Substitutions in a nanobody against uroporphyrin-III C-methyltransferase

Our target is bacterial uroporphyrin-III C-methyltransferase: MAKRSPRISITRAYAAAKAAAAGEYRVLVDRLWPRGVSKDSLHLDEWRKEIAPTAELRRWFGHREDRWDEFRIRYAAELAEKKDDLKELRSLPAKHHLVLLYGARDEEHNNAVVLRDVLLRRRIRKST

Our starting nanobody, numbered sequentially, is: QVQLVESGGGLVQAGGSLRLSCGASGTTSIPALMGWYRQASGKQRELVASILSGGTPYYADSVKGRFTISRDNAKNTVYLQMNSLKPEDTAVYYCKAVFITDPDIYLYWGQGTQVTVSS

The predicted pose of the binder on its target:
């Protein structure tokens, strides 16, 4: 029997342009604002730029699937230095449905996937 | 109980070279990531170079072509070869090691070693 899991979902910003449902807490986790998306359309509660990968890491990854396993390691290492931010984000699912918003087109290989895995204490080195 | 010990810092004239070493002790695990950071007086600590256990390196733009990072996994040691040193490279250099023991991540820092590059 699994324990009650925290309610953390990830949603692409370009697909999330409608009013937030009751109980959602919506956080943009990209360093850059998604092009062509108005602030009002996202219904954000927060924009946490500092939780996003560094610009250097994002450019190095370049959304290359063959770099995905290495990206997970490098981004998880960056997140390990942000303990206070992680603690704050982990506290939200107790009272809210935490929704992580991201801009990348690849829904399986992006920073929000890694961040959710870290928040939920899932495996980091290799996904299977 | 993991300890990181840096060595190889010192005073060097501009254009000179230094080789930094950092050994990880107190573990048989191989760090997933090792790297070098530096902090000049009055500035924030910045990434200089890092290297994954598989050997893939990353370099800050300011050191590309001058610095080379490498690691010896058998010794749990990371190296930074610093060539063509400039006064701007003057800083305390810190070693960092990241261990991933899924789902946990452990970070360790060295005490730092001073590098001073004179004009």
């Amino acid at each position: 029997m699994a324990k009650r899991s925290p309610r953390i979902s990830i949603t692409r910003a370009y697909a999330a342009a409608k009013a937030a449902a009751a109980g959602e807490y919506r956080v943009l986790v990209d360093r850059l604002w998604p092009r062509g998306v108005s602030k009002d359309s996202l219904h954000l509660d927060e924009w946490r730029k500092e939780i996003a990968p560094t610009a250097e890491l994002r450019r190095w990854f370049g959304h290359r699937e063959d770099r995905w396993d290495e990206f997970r390691i490098r981004y998880a290492a960056e997140l390990a230095e942000k303990k206070d931010d992680l603690k704050e984000l982990r506290s939200l699912p107790a009272k809210h449905h935490l929704v992580l918003l991201y801009g990348a087109r690849d829904e399986e290989h992006n920073n929000a996937v890694v961040l959710r895995d870290v928040l939920l204490r899932r495996r980091i080195r290799k996904s299977t | 109980q993991v300890q990181l010990v840096e060595s190889g810092g010192g005073l060097v004239q501009a254009g000179g070279s230094l080789r930094l070493s950092c050994g990880a002790s107190g573990t048989t695990s191989i760090p997933a990531l090792m790297g070098w950071y530096r902090q000049a007086s009055g500035k924030q600590r910045e990434l200089v170079a890092s290297i994954l256990s598989g050997g893939t390196p990353y370099y800050a733009d300011s050191v590309k072509g001058r610095f080379t990072i490498s690691r010896d996994n058998a010794k749990n040691t990371v190296y930074l070869q610093m060539n063509s040193l400039k006064p701007e490279d003057t800083a305390v250099y810190y070693c960092k090691a990241v261990f991933i023991t899924d789902p946990d991540i452990y970070l360790y820092w060295g005490q730092g070693t001073q590098v001073t590059v004179s004009s």

Every structure and binding effect we discuss is computed, not measured.

Step 1. We begin in the binder's CDR3 loop, changing isoleucine 100 to tryptophan, aspartate 102 to threonine and isoleucine 105 to phenylalanine. Ile100 rests on target Ile73, Ile124 and Arg125, Asp102 meets Arg123 through Arg125, and Ile105 covers Ala76 and Ala80. In this variant, predicted recognition of the target is far poorer. No reliable pose emerges, so crowding by the aromatic rings is only a guess.

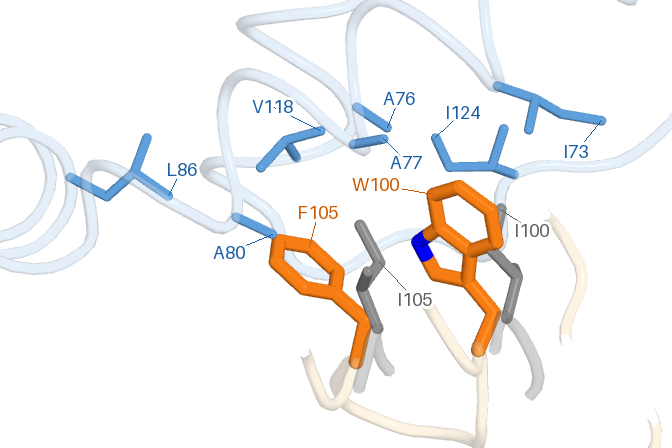
Isoleucine 100 to tryptophan and isoleucine 105 to phenylalanine near target Ile73, Ala80 and Ile124, with old side chains gray, new ones orange and target residues blue. The close-ups each come from a single predicted structure, whose polar contacts are dashed; the discussion ignores those that don't recur across predictions.

Step 2. We change leucine 33 to tryptophan in CDR1, and isoleucine 105 to leucine. Leu33 grazes target Arg74 and Ala77, while Ile105 covers Ala76 and Ala80. Predicted binding afterward is about unchanged, so we keep the parent sequence. Trp33 presses more fully on the same partners and Leu105 preserves its contacts, suggesting tolerance for these hydrophobic replacements.

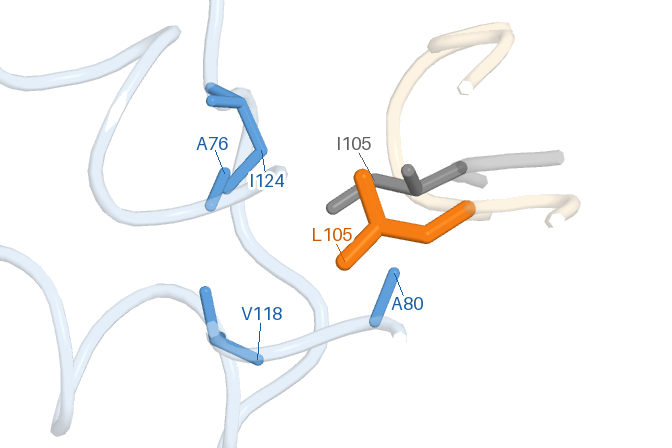
Isoleucine 105 to leucine, beside target Ala76 and Ala80.

Step 3. Now take tyrosine 58 to phenylalanine in CDR2, with aspartate 102 to phenylalanine. Tyr58 brushes target Glu56 and Arg74, and Asp102 hydrogen-bonds to the backbone of target Ile124 and Arg125. The computed effect on binding is strongly unfavorable. The binder cannot be placed with confidence, perhaps because phenylalanine cannot supply aspartate's hydrogen bonds.

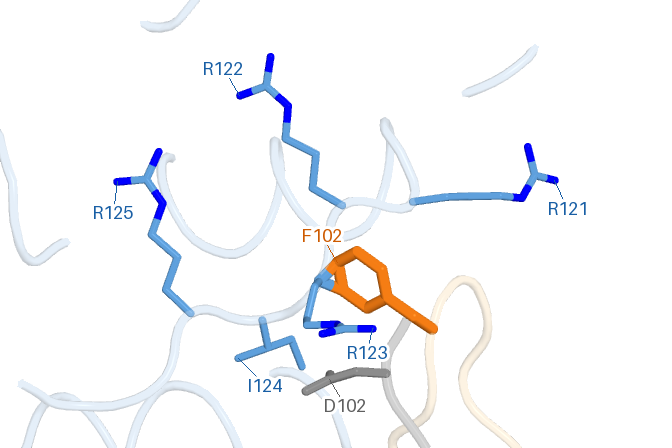
Aspartate 102 to phenylalanine, beside target Arg121 through Arg125.

Step 4. We pair aspartate 102 to phenylalanine with proline 103 to tyrosine. Both old residues meet the target's arginine-rich loop, Pro103 at Arg121 and Arg122. The modelled interaction loses much strength against the parent sequence. Tyr103 makes a backbone bond with target Arg122, but Phe102 only skims Arg121. Losing an acid beside this positive loop is a plausible cost.

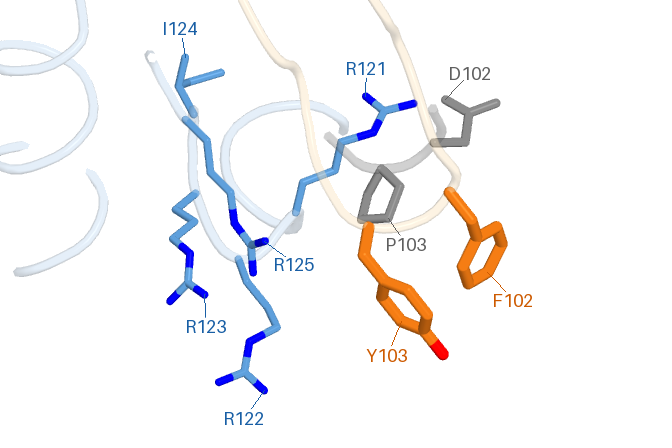
Aspartate 102 to phenylalanine and proline 103 to tyrosine, along target Arg121 through Arg125.

Step 5. Next come serine 53 to valine in CDR2 and leucine 107 to asparagine in CDR3. Ser53 hardly reaches target Arg125, while Leu107 lies against Ala80 and Glu81. The predicted interaction is essentially unaffected, and the parent sequence stays. Asn107 hydrogen-bonds to target Glu81 and the Ala77 backbone, but binder Thr56 loses target Glu70, so gains and losses may cancel.

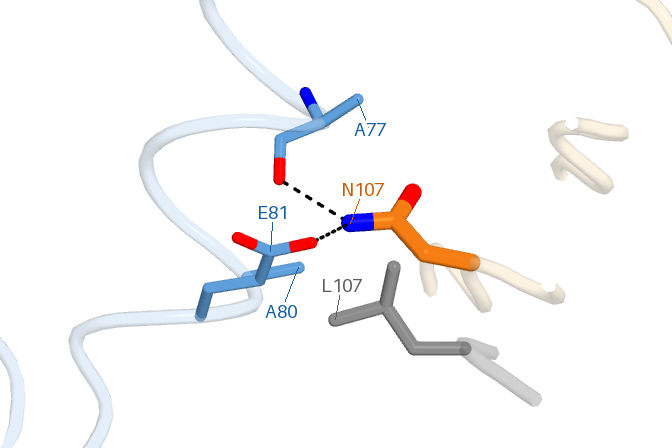
Leucine 107 to asparagine, beside target Ala77, Ala80 and Glu81.

Step 6. We change proline 103 to threonine and leucine 107 to alanine. Pro103 sits against target Arg121 and Arg122, Leu107 against Ala80 and Glu81. Modeling suggests that the binder gains affinity, and this becomes the parent sequence. Both new residues touch only lightly, and binder Asp102 loses its hydrogen bonds to target Ile124 and Arg125. However, binder Lys96 engages target Ala77 and Glu81 more fully, and binder Asp104 forms a salt bridge with target Arg121. The substitutions may let their neighbors settle better.

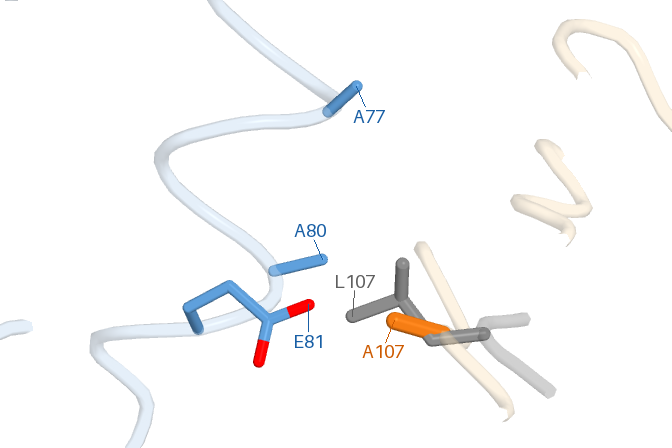
Leucine 107 to alanine, beside target Ala77, Ala80 and Glu81.

Step 7. We try leucine 33 to tyrosine, lysine 96 to histidine and isoleucine 100 to aspartate. Leu33 contacts target Arg74, Lys96 in CDR3 pairs with Glu81, and Ile100 spans Ile73, Ile124 and Arg125. In this variant, predicted recognition is poorer. The pose shifts, with Tyr33 against the target helix and Asp100 pairing with target Arg123, while His96 loses Glu81. The new contacts apparently cannot repay those lost.

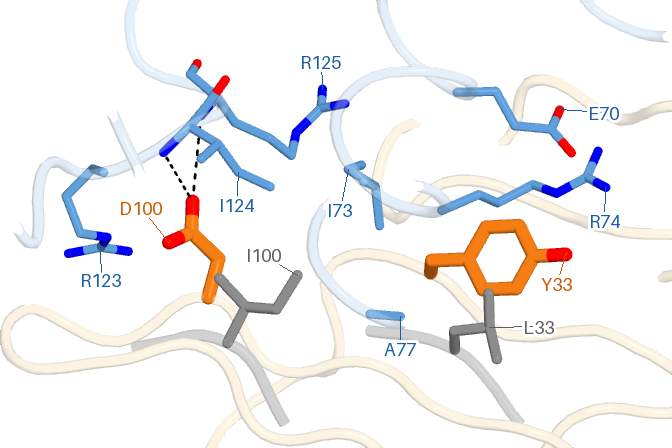
Isoleucine 100 to aspartate and leucine 33 to tyrosine, near target Ile73, Arg74 and Arg123.

Step 8. Consider isoleucine 51 to arginine and leucine 52 to lysine in CDR2, plus isoleucine 100 to glutamate. Ile51 has no stable partner, Leu52 covers target Glu70, Ile73 and Arg74, and Ile100 shares Ile73. Predicted binding afterward is sharply reduced. The binder moves, with Lys52 and Glu100 forming salt bridges to target Asp69 and Arg72, respectively. Charges probably suit the hydrophobic patch at Ile73 poorly.

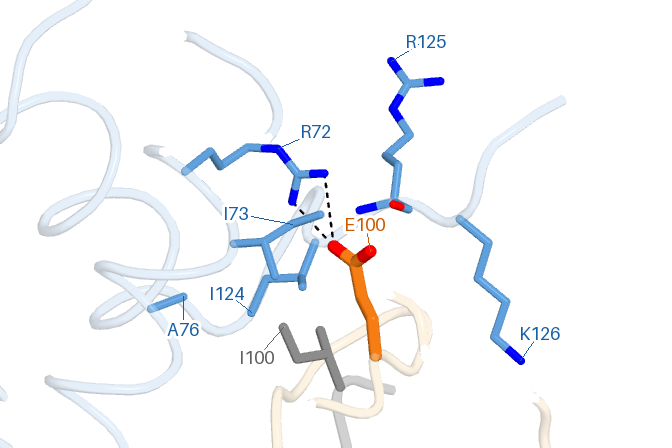
Isoleucine 100 to glutamate, near target Arg72, Ile73 and Ile124.

Step 9. We change proline 57 to methionine in CDR2 and valine 98 to isoleucine in CDR3. Pro57 grazes target Arg74, and Val98 rests on Ala77. The computed effect on binding is strongly unfavorable. Ile98 retains Ala77, Met57 finds no lasting partner, and binder Leu52 loses target Arg74. These modest differences do not explain so large a drop.

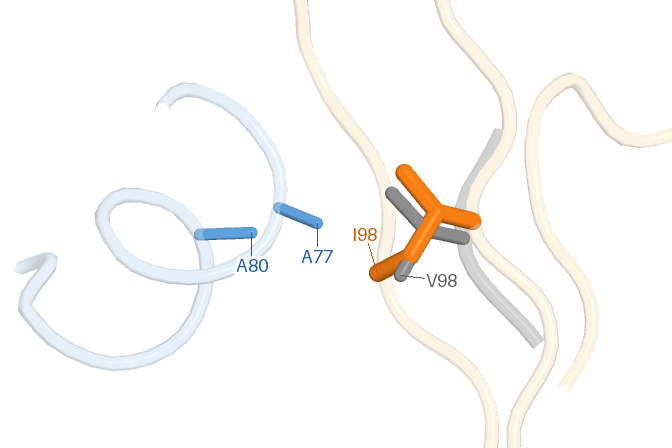
Valine 98 to isoleucine, beside target Ala77 and Ala80.

Step 10. Now we combine tyrosine 58 to arginine, lysine 96 to isoleucine and threonine 103 to glutamine. Here Tyr58 leans on target Trp60, Lys96 holds Ala77 and Glu81, and Thr103 brushes Arg121. The modelled interaction is far weaker than the parent sequence's. In a shifted pose, Gln103 stays peripheral, Ile96 loses contact and Arg58 approaches target Arg74. Like-charge repulsion and the missing salt bridge may both contribute.

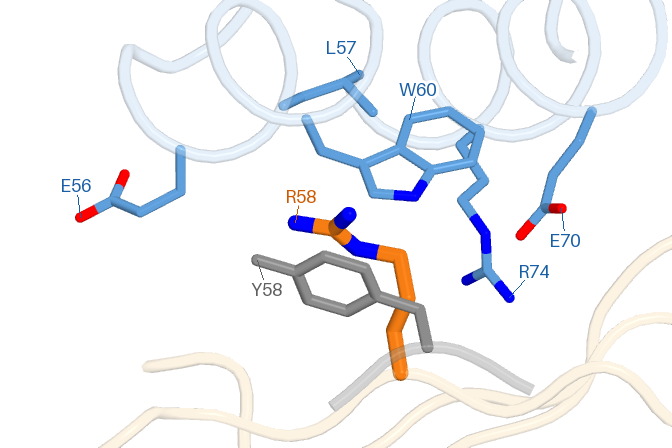
Tyrosine 58 to arginine, near target Trp60, Glu70 and Arg74.

Step 11. Take serine 50 to lysine in CDR2 and aspartate 104 to leucine in CDR3. Ser50 hydrogen-bonds to target Arg74, and Asp104 pairs with Arg121. The predicted interaction suffers badly. We have no dependable pose to inspect, but both substitutions remove a polar partner for a target arginine, which could explain the loss.

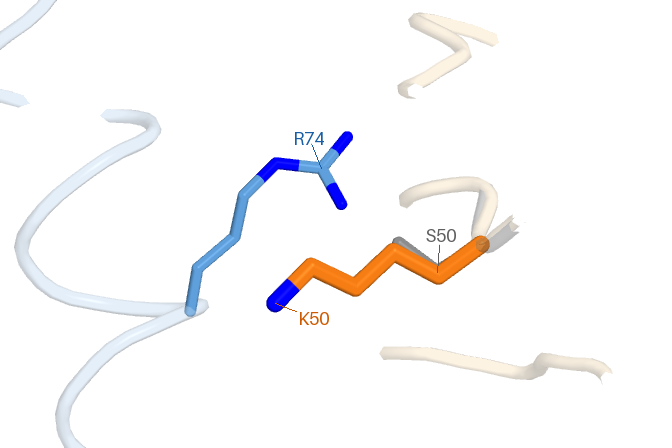
Serine 50 to lysine beside target Arg74, with the variant laid onto the parent sequence's pose.

Step 12. In CDR2, we change glycine 54 to aspartate and threonine 56 to lysine. Gly54 makes no lasting contact, while Thr56 rests on target Glu70 and bonds through its backbone to Arg74. Modeling suggests a gain in affinity, and we carry both forward. Asp54 remains free and Lys56 keeps the same contacts, so these do not explain the gain. Attraction between lysine and Glu70 is one possibility.

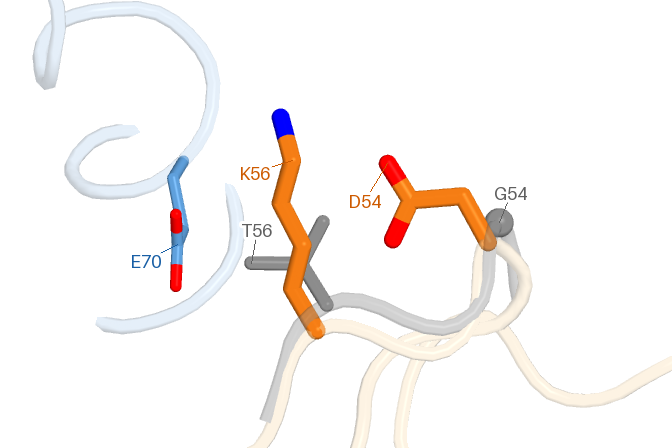
Threonine 56 to lysine and glycine 54 to aspartate, with target Glu70.

Step 13. We try alanine 32 to serine in CDR1, tyrosine 58 to lysine, and tyrosine 106 to asparagine in CDR3. Ala32 skims target Ile73 and Arg125, Tyr58 contacts Trp60, and Tyr106 has no stable partner. Predicted recognition is better, giving us a new parent sequence. Lys58 lies along target Trp60 and Arg74, while Ser32 and Asn106 touch only lightly. Binder Ile100 adds packing, and binder Asp102 gains a backbone bond with target Ile124 while losing a salt bridge to Arg123. The benefit may partly be a better-seated CDR3.

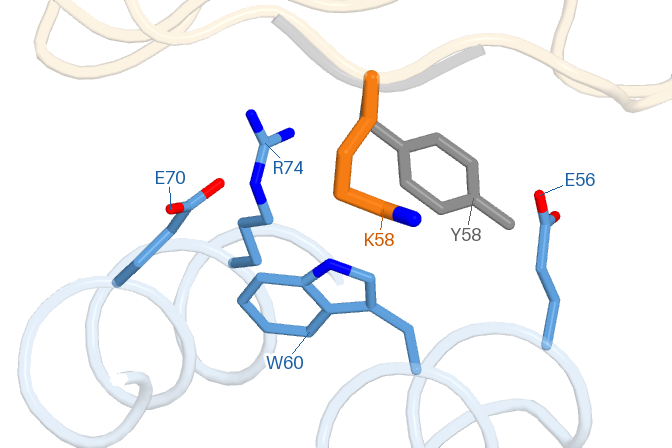
Tyrosine 58 to lysine, near target Trp60 and Arg74.

Step 14. Next are serine 32 to tyrosine and lysine 58 to alanine. Ser32 brushes target Ile73, and Lys58 spans Trp60 and Arg74. Predicted binding afterward is greatly reduced. The pose changes: Tyr32 reaches target Ala76 and Arg121, Ala58 meets Glu70, and binder Ile100 leaves Ile73 and Ala76. The ring may displace CDR3 just as alanine weakens CDR2's hold.

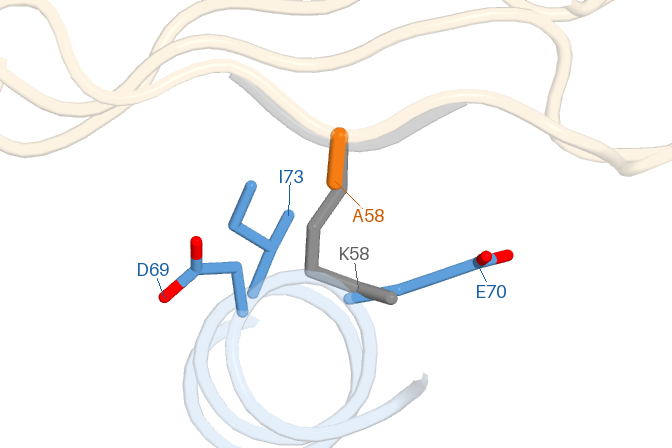
Lysine 58 to alanine near target Asp69, Glu70 and Ile73, with the old binder laid onto the new pose.

Step 15. We change serine 50 to valine, proline 57 to glycine and lysine 58 to arginine. All three old residues meet target Arg74, Ser50 by a hydrogen bond. The computed effect on binding is unfavorable. Val50 loses that bond, Gly57 makes no lasting contact, and Arg58 pairs with target Glu70 but sits near Arg74's positive charge. Binder Lys56 also loses its contacts, suggesting a disturbed CDR2.

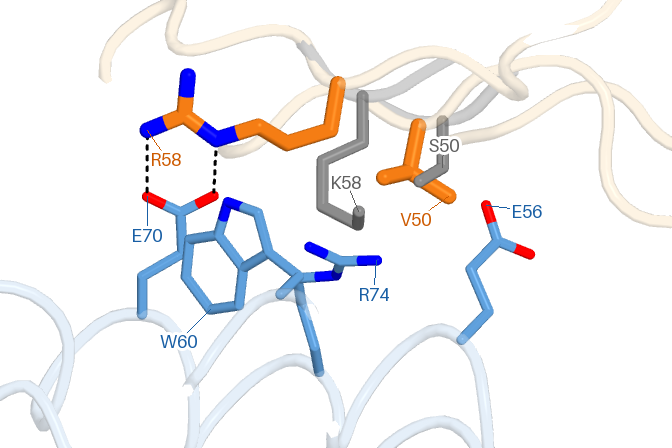
Lysine 58 to arginine and serine 50 to valine, near target Trp60, Glu70 and Arg74.

Step 16. In CDR3, we take threonine 101 to arginine and aspartate 104 to glutamate. Thr101 grazes target Ile124 and Arg125, and Asp104 now only brushes Arg121 and Ile124. The modelled interaction loses much strength against the parent sequence. Neither new residue holds the target, binder Ile100 loses packing, and binder Asp102 trades a backbone bond for a salt bridge. The longer side chains may unsettle the loop.

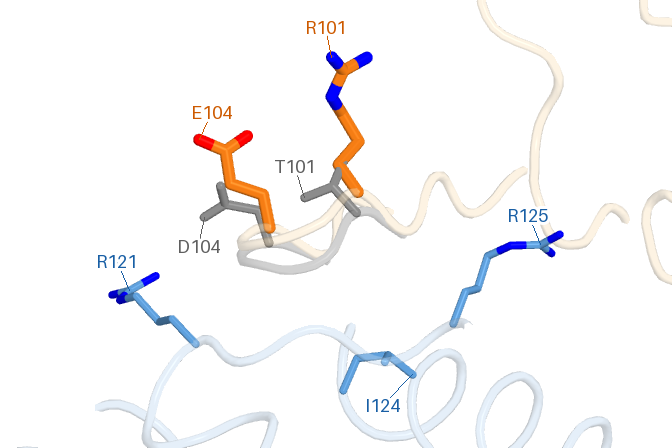
Threonine 101 to arginine and aspartate 104 to glutamate, near target Arg121, Ile124 and Arg125.

Step 17. We change lysine 58 to methionine and alanine 107 to asparagine. Lys58 rests on target Trp60 and Arg74, while Ala107 just reaches Ala80 and Glu81. The predicted interaction suffers. Met58 adds target Glu56 and Leu57, and Asn107 hydrogen-bonds to Glu81, yet binder Lys96, Ile100 and Asp102 all give up contacts. Local gains seem to come at the expense of the wider fit.

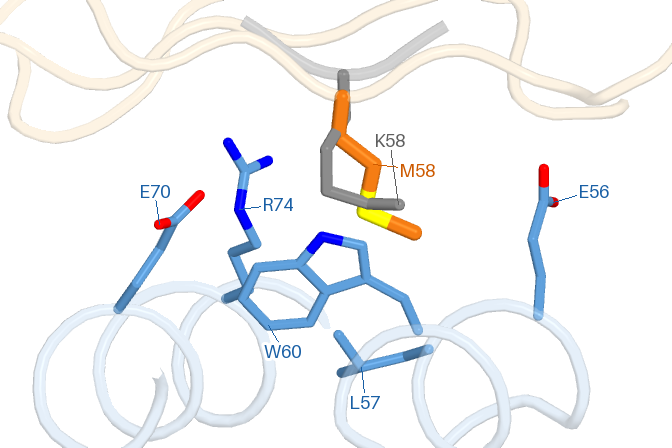
Lysine 58 to methionine, near target Glu56, Leu57, Trp60 and Arg74.

Our best design therefore comes from step 13, carrying the substitutions of steps 6, 12 and 13. It has a confidently modelled interface and is predicted to bind far better than the starting nanobody.

Its sequence is: QVQLVESGGGLVQAGGSLRLSCGASGTTSIPSLMGWYRQASGKQRELVASILSDGKPKYADSVKGRFTISRDNAKNTVYLQMNSLKPEDTAVYYCKAVFITDTDINAYWGQGTQVTVSS

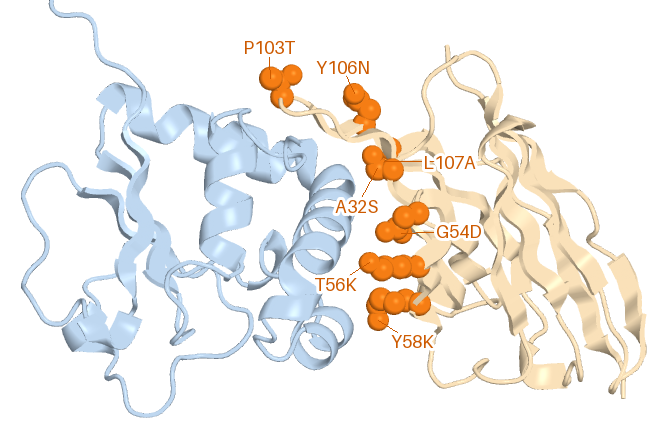
The whole final complex, with the target pale blue, the binder pale orange and side chains that differ from the start as orange spheres.

So what does this target want? Because substitutions always come together here, our reading of each position is an inference. The predictions favor medium-sized hydrophobic side chains at binder positions 52, 98, 100 and 105, covering the target helix from Ile73 to Ala80 and nearby Ile124. Around these they favor polar partners: binder Ser50 for target Arg74, binder Lys96 and framework Trp109 for target Glu81, and binder Asp102 pairing backbone to backbone with the arginine-rich loop. They also favor lysines at binder positions 56 and 58, lying along target Glu70, Trp60 and Arg74, with threonine at 103 and alanine at 107.

The predictions disfavor designs that put charge at binder position 52 or 100, add aromatic bulk at 32, 100 or 102, replace Ser50 or Lys96, or bring arginine to 58 beside target Arg74. An added salt bridge or hydrogen bond promises little when it pulls the existing contacts apart.